# A nanobody against a Chryseobacterium sorting domain protein

The target is a secretion system C-terminal sorting domain-containing protein from Chryseobacterium.

Target sequence: MKNLTTIFILLFLSLFSTSFTDHQNQWENEITECGLRMKFVKLRKTQEFEVPCKSQTKKFVIDYQLNNETVKLNFYNKSKKLIQSAELSGISKKEVSLDYSGSFVVQISSKGGTGSVVIRTN

Starting nanobody, numbered sequentially: QVQLQESGGGLVQSGGSLRLSCAASRNISSFDAVGWYRQAPGNQRELVASIWFKGDTNYVDSVKGRFTISRDIAENTVYLQMNSLNPEDTAVYYCKGFEWKGFYRYHYWGKGTQVTVSS

In silico complex, binder last:
Amino acid sequence: MKNLTTIFILLFLSLFSTSFTDHQNQWENEITECGLRMKFVKLRKTQEFEVPCKSQTKKFVIDYQLNNETVKLNFYNKSKKLIQSAELSGISKKEVSLDYSGSFVVQISSKGGTGSVVIRTN
Amino acid sequence: QVQLQESGGGLVQSGGSLRLSCAASRNISSFDAVGWYRQAPGNQRELVASIWFKGDTNYVDSVKGRFTISRDIAENTVYLQMNSLNPEDTAVYYCKGFEWKGFYRYHYWGKGTQVTVSS
């Protein structure tokens, strides 16, 4: 006698990493402890990156080189609260203070910016 | 050590053409961007044109349609074709390379080449 046991396997996808994939536009990124490097061509879709950071630091450097288009950064804590914003244009370096320590989310958006953005500690 | 060397400058009559070359001492495909800049006497150095790591190009309005930036990866050379030159294009032209090493940005300048456009 065969017992027919229907096993329902619920596959829970544990986490979505939101990543930008655009076959017309090129995107590259690298995530490290308390750091994020992004390179992109004609960025038009918003992208989000979780940056692991166990350090107590709240001060970061945004180092960037961009064409003529503005790029916006929003920083969120893990509860999705906005903790800082920056608007970037041209080629420069900014220091930012997050009113927060720990891992954070970076949202990047533009109306077609091309270049590189790095977020790092000193 | 990265070295950039410009060539192709000179004296040309208004309406003429020149082709500038920027030869790199190593593989130019490793740069995030290469740009041509110019500096006229008494002015700040200004961007003219740039070519980015996937071939995307950018031009300032004053040169659109007259200047073309291009590259030859096999020759490690970036070019600026300059057509319909006018006296306002007279400047020293500089090649600049940009790259990241890890999370730090580095720049490399050439020594410049003079372009003089007579009326």
């Amino acid at each position: 006698m065969k017992n027919l046991t229907t096993i329902f396997i619920l596959l829970f996808l544990s986490l979505f990493s939101t990543s930008f994939t655009d076959h017309q536009n090129q995107w590259e990124n690298e995530i490290t402890e308390c750091g994020l490097r992004m390179k992109f061509v004609k960025l038009r879709k918003t992208q989000e990156f979780e940056v692991p950071c166990k350090s107590q630091t709240k001060k970061f450097v945004i180092d960037y080189q961009l064409n003529n288009e503005t790029v916006k950064l929003n920083f969120y804590n893990k509860s999705k609260k906005l903790i800082q914003s920056a608007e970037l244009s041209g080629i420069s370096k900014k220091e930012v203070s997050l009113d927060y320590s720990g891992s954070f989310v970076v949202q990047i958006s533009s109306k077609g910016g091309t270049g590189s953005v790095v977020i790092r500690t000193n | 050590q990265v070295q950039l060397q410009e060539s192709g400058g000179g004296l040309v009559q208004s309406g003429g053409s020149l082709r500038l070359s920027c030869a790199a001492s190593r593989n130019i495909s490793s740069f995030d961007a290469v740009g041509w800049y110019r500096q006229a006497p008494g002015n700040q150095r200004e961007l003219v044109a740039s070519i980015w790591f996937k071939g995307d190009t950018n031009y300032v309005d004053s040169v659109k349609g007259r200047f073309t930036i291009s590259r030859d990866i096999a020759e490690n050379t970036v070019y600026l074709q300059m057509n319909s030159l006018n006296p306002e294009d007279t400047a020293v032209y500089y090649c600049k390379g940009f790259e990241w090493k890890g999370f730090y940005r580095y720049h490399y300048w050439g020594k410049g080449t003079q372009v003089t456009v007579s009326s």

All structures and binding effects described here are computed predictions, not experimental measurements.

## CDR3 and its neighbouring loops

In step 1, G102A+F103A+Y104R+R105S in CDR3 makes for a far worse predicted binder than the starting design. In that design, binder F103 lies against target E30, T32, G35, L36, R37, V118 and R120, and forms a backbone hydrogen bond to R120. Binder Y104 also rests on R120, G102 grazes target R37, and R105 forms a salt bridge with target D63. The variant cannot be placed reliably. Losing the phenyl ring and the charge pair plausibly matters, though neither is isolated.

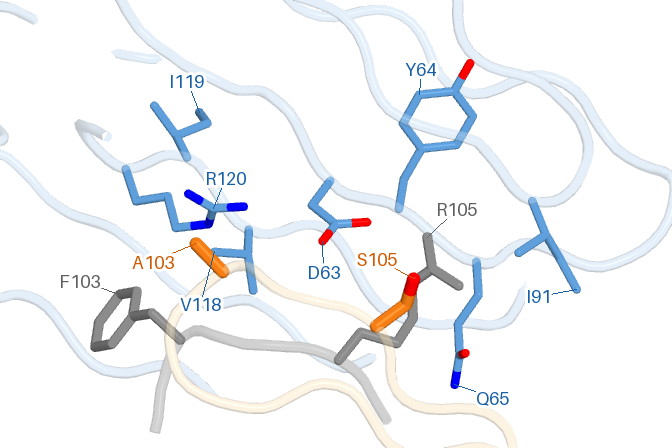
F103A and R105S, overlaid on the earlier pose near target D63, V118 and R120, with old side chains gray, new ones orange and target residues blue. Only one of the repeated predictions is pictured each time, with dashes for its possible hydrogen bonds; some don't hold up in repeat predictions, and the text doesn't count them.

Step 2 puts D32L+F53W+Y59D+G102S on the binder, and predicted binding falls sharply against the current lead, still the starting design. Leucine cannot keep the salt bridge from D32 in CDR1 to target K39, and tryptophan adds bulk where F53 in CDR2 meets target K39, F40 and V41. Binder Y59 and G102 only brush target N68 and R37, respectively. No dependable pose emerges, and the cause remains unassigned.

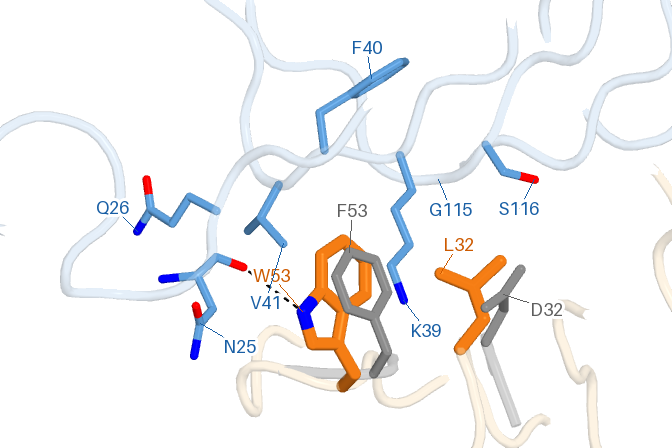
F53W and D32L near target K39, F40 and V41.

If the binder takes on R105L, as in step 3, its engagement with the target will likely be severely impaired. The arginine lies along target D63 and Q65 and pairs with the D63 carboxylate. Leucine is shorter and uncharged, and yields no credible complex, suggesting that nonpolar contact cannot substitute for that pairing.

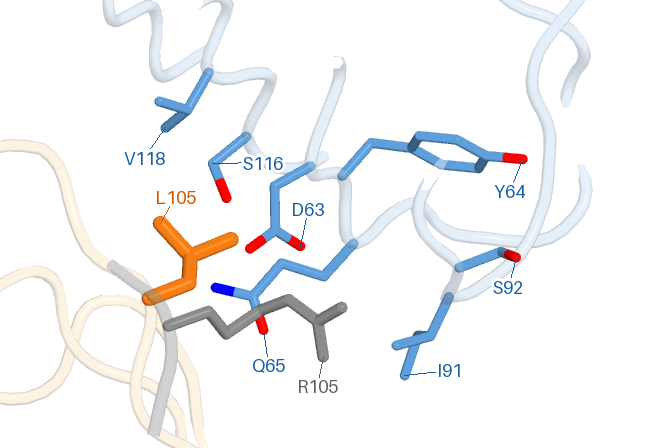
R105L near target D63 and Q65.

## CDR2 and the target surface around N67 and V41

W52D, in step 4, is likely a major setback. The CDR2 tryptophan covers target Q65, L66, N67, T114 and G115, whereas the aspartate variant has no well-defined placement. A small, charged side chain probably covers this uncharged patch poorly and is costly to withdraw from water.

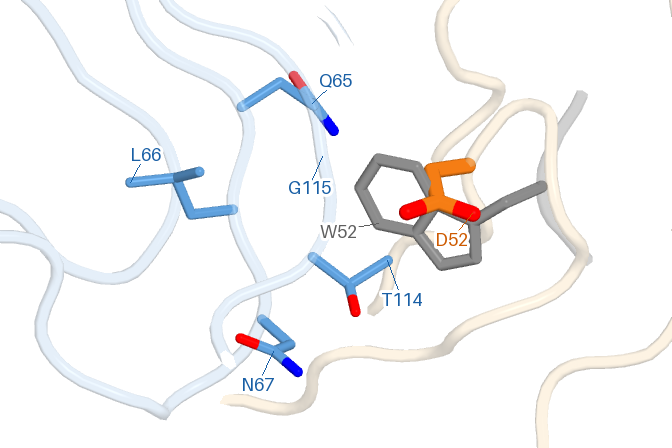
W52D near target Q65, L66, N67, T114 and G115.

Step 5 concerns W52Q+D56S, which greatly hurts predicted binding and leaves the pose uncertain. The binder gives up the same ring, together with the aspartate that touches target V41 and forms a salt bridge with K42. Loss of the ring could be sufficient, given step 4, but the two effects are not separated.

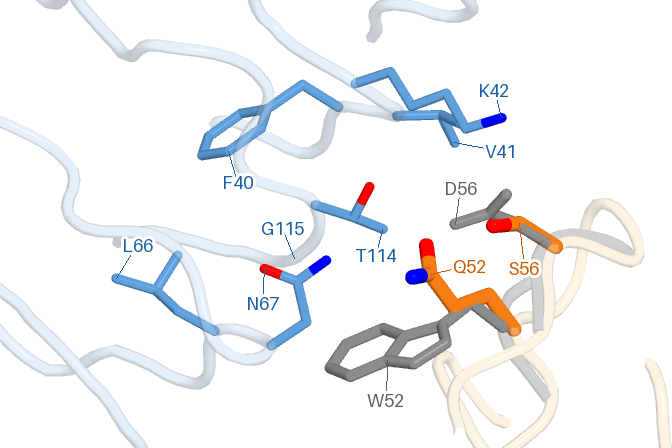
W52Q and D56S, overlaid on the earlier pose near target V41, K42, L66 and N67.

In step 6, D32T+F53Y makes for a much worse modelled binder, again without a trustworthy pose. Threonine removes the charge facing target K39, while tyrosine adds a hydroxyl to the ring beside target F40 and V41. As in step 2, both positions change together, so either could be responsible.

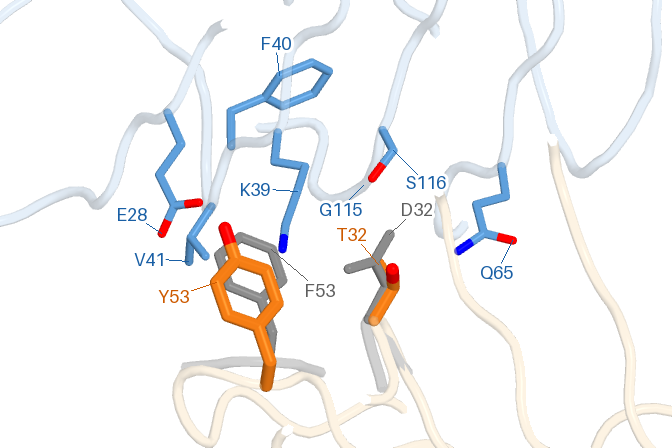
F53Y and D32T, overlaid on the earlier pose near target K39, F40 and V41.

## CDR3 along the target strands

Step 7 places R105Y on the binder: predicted binding is far below that of the current lead, and no reliable complex forms in the model. Tyrosine offers a large surface and a hydrogen-bonding group, but no salt bridge to target D63. Together with R105L, this points to a need for a long, positively charged side chain.

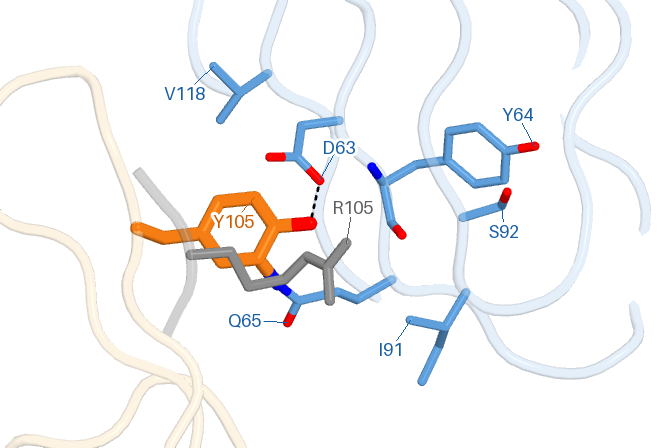
R105Y near target D63, Y64 and Q65.

With W100F in step 8, the binder's engagement will likely be enhanced, and this variant becomes the current lead. Tryptophan contacts target D63, S116 and V118 and hydrogen-bonds to S116. Phenylalanine gives up that bond but keeps the packing and adds target Q65. Binder D32 gains a hydrogen bond to Q65 and R105 reaches target I91, although F103 loses target E30. The smaller ring may let neighbouring side chains settle more closely.

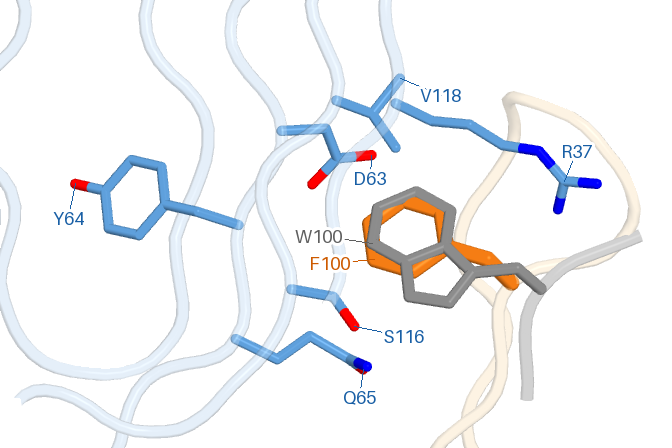
W100F near target D63, Q65, S116 and V118.

F98L+Y104D, in step 9, is likely an improvement, and both replacements are carried forward. Binder F98 lies against target Q65 and I91, which leucine only skims. At position 104, ring contact with target R120 becomes a salt bridge, and elsewhere binder D56 meets target T114. The new charge pair may offset the lighter packing, but neither replacement is tested alone.

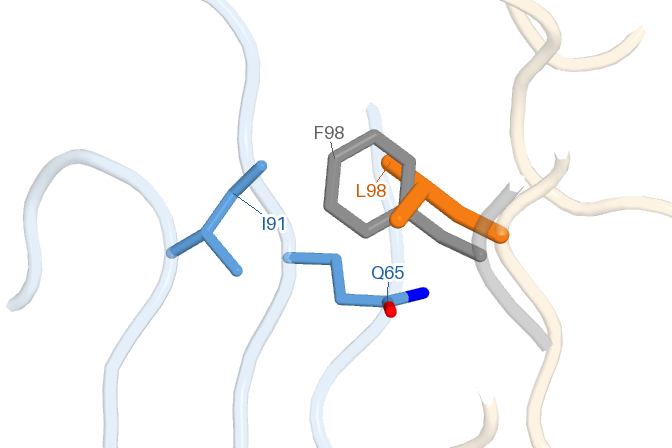
F98L near target Q65 and I91.

## The aromatic contacts of CDR2 and CDR3

Step 10 turns to F53H, which hurts predicted binding and is not retained. Phenylalanine spans target K39, F40 and V41, while histidine keeps only K39. The binder also loses a hydrogen bond from D32 to target S116 and the salt bridge from D56 to target K42. The smaller, more polar ring seems less suited to this largely nonpolar patch.

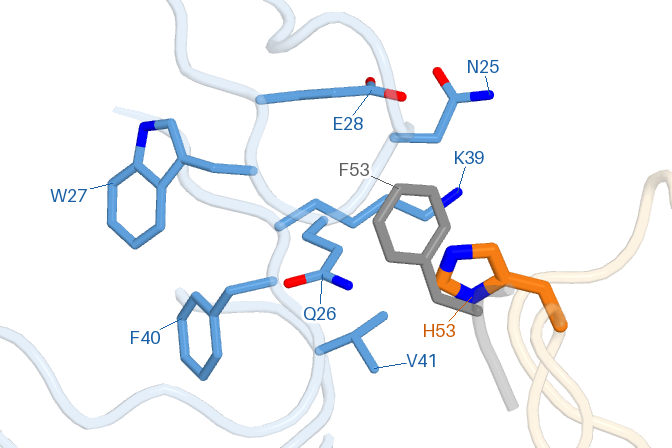
F53H near target K39, F40 and V41.

In step 11, L98V+F100M makes for a far worse predicted binder, with no dependable placement. Valine shortens a side chain already in marginal contact with target Q65 and I91. Methionine puts a flexible chain where a flat ring covers target D63, Q65, S116 and V118. Either could loosen the fit of CDR3.

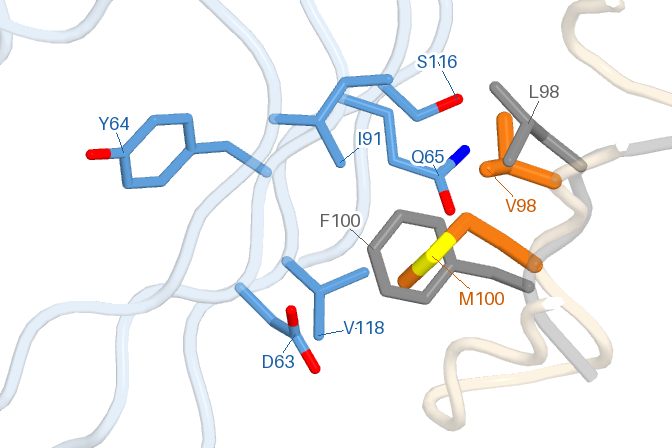
F100M and L98V near target Q65, I91, S116 and V118.

Step 12 introduces W52F on the binder: predicted binding rises, giving a new lead. Phenylalanine retains target L66, N67, T114 and G115 while releasing Q65. Binder L98 now rests on Q65, N58 meets target N67, and R105 hydrogen-bonds to the backbone of target S92. The salt bridge from binder D56 to target K42 disappears, so it seems dispensable. Alongside the aspartate and glutamine variants, this suggests that position 52 benefits from a ring, and that a compact one fits better.

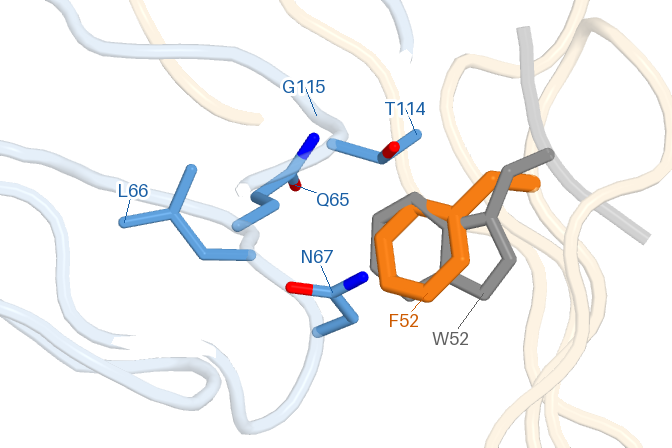
W52F near target L66, N67, T114 and G115.

## Contacts around target Q65 and V41

If the binder takes on D32N+K54N+D104Y+H107D in step 13, its engagement will likely be enhanced, and all four replacements enter the current lead. N32 gives up the salt bridge to target K39 but lies against target Q65, hydrogen-bonding to its side chain and backbone and to S116. N54 keeps the lysine's contact with target V41. The restored Y104 rests on target R120, which the aspartate by now hardly reaches, and position 107 makes no consistent contact before or after.

Elsewhere, binder F52 regains target Q65 and R105 bonds to the backbone of target Y64, while F52 and D56 lose packing with target T114 and F53 loses target F40. The ability of an amide to both donate and accept hydrogen bonds may help at position 32, but its contribution is not isolated.

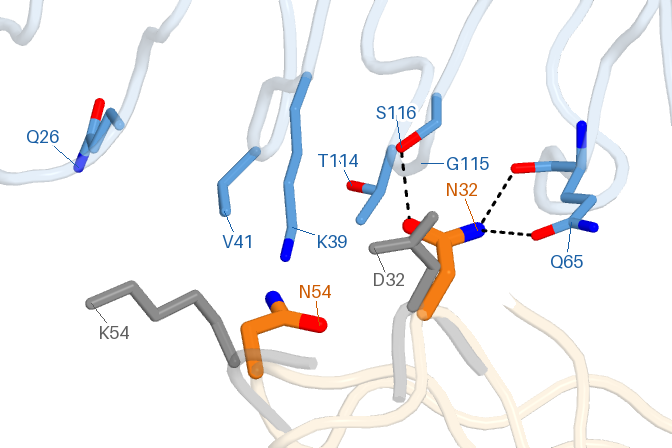
D32N and K54N near target K39, V41, Q65 and S116.

N58R+E99D+F100Y+R105T, in step 14, is likely a large setback, and its pose is unresolved. Threonine cannot reproduce the reach of binder R105 to target D63 and the Y64 and S92 backbones, which could explain the result given steps 3 and 7. The variant also enlarges N58 beside target N67 and N68, shortens E99 at the fringe of target Q65, and adds a hydroxyl to F100, with unknown individual effects.

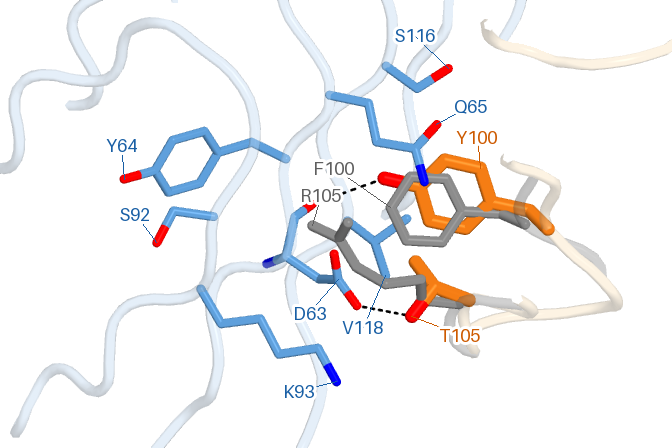
F100Y and R105T near target D63, Y64, S92 and V118.

Step 15 examines F100V, which hurts predicted binding. Valine loses target D63 and only grazes Q65, S116 and V118. Binder N32 also loses its packing and backbone hydrogen bond with Q65, and F52 loses target G115. The phenyl ring appears to fill this space and support adjacent contacts in a way that valine cannot.

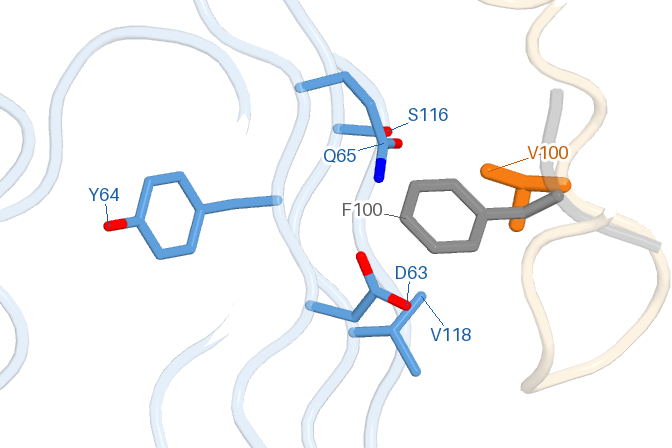
F100V near target D63, Q65, S116 and V118.

In step 16, N54T makes for a worse predicted binder, leaving the current lead in place. Both side chains touch target V41, and the only contact lost is between binder F52 and target G115. The contacts do not clearly explain the decline.

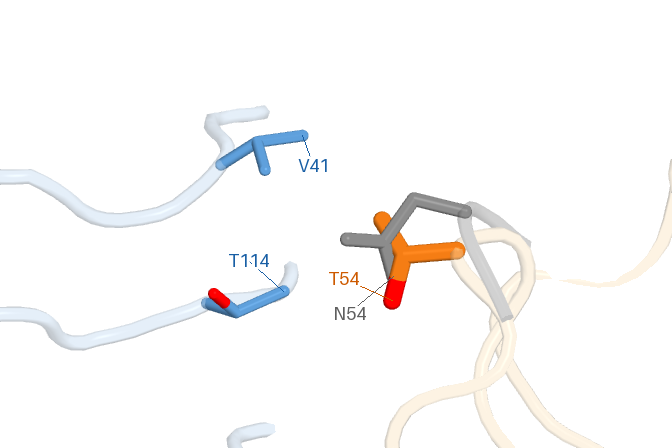
N54T near target V41 and T114.

## The resulting interface

The best design is that of step 13, carrying D32N+W52F+K54N+F98L+W100F+H107D relative to the start. Its modelled interface is well defined, and it is predicted to bind far better than the starting nanobody.

Final sequence: QVQLQESGGGLVQSGGSLRLSCAASRNISSFNAVGWYRQAPGNQRELVASIFFNGDTNYVDSVKGRFTISRDIAENTVYLQMNSLNPEDTAVYYCKGLEFKGFYRYDYWGKGTQVTVSS

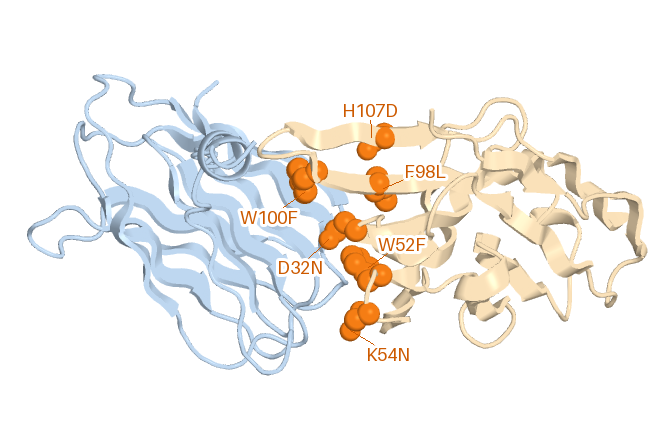
The whole final complex, with the target pale blue, the binder pale orange and side chains that differ from the start shown as orange spheres.

The predictions favor phenylalanine at binder position 52, over target Q65 to N67 and G115, and at position 100, over target D63, Q65, S116 and V118. It outperforms tryptophan at both sites. They also favor F53 beside target K39 and V41, and R105 paired with target D63. Binder F103 covers a broad patch including target L36, R37, V118 and R120, although it is never varied alone.

Around this core, the favored design uses N32 to hydrogen-bond with target Q65 and S116, N54 beside target V41, L98 against target I91 and Y104 against target R120. Salt bridges to target K39 and K42 appear optional. The predictions argue against uncharged replacements at binder position 105, aspartate at 52, histidine at 53, threonine at 54 and a side chain as small as valine at 100.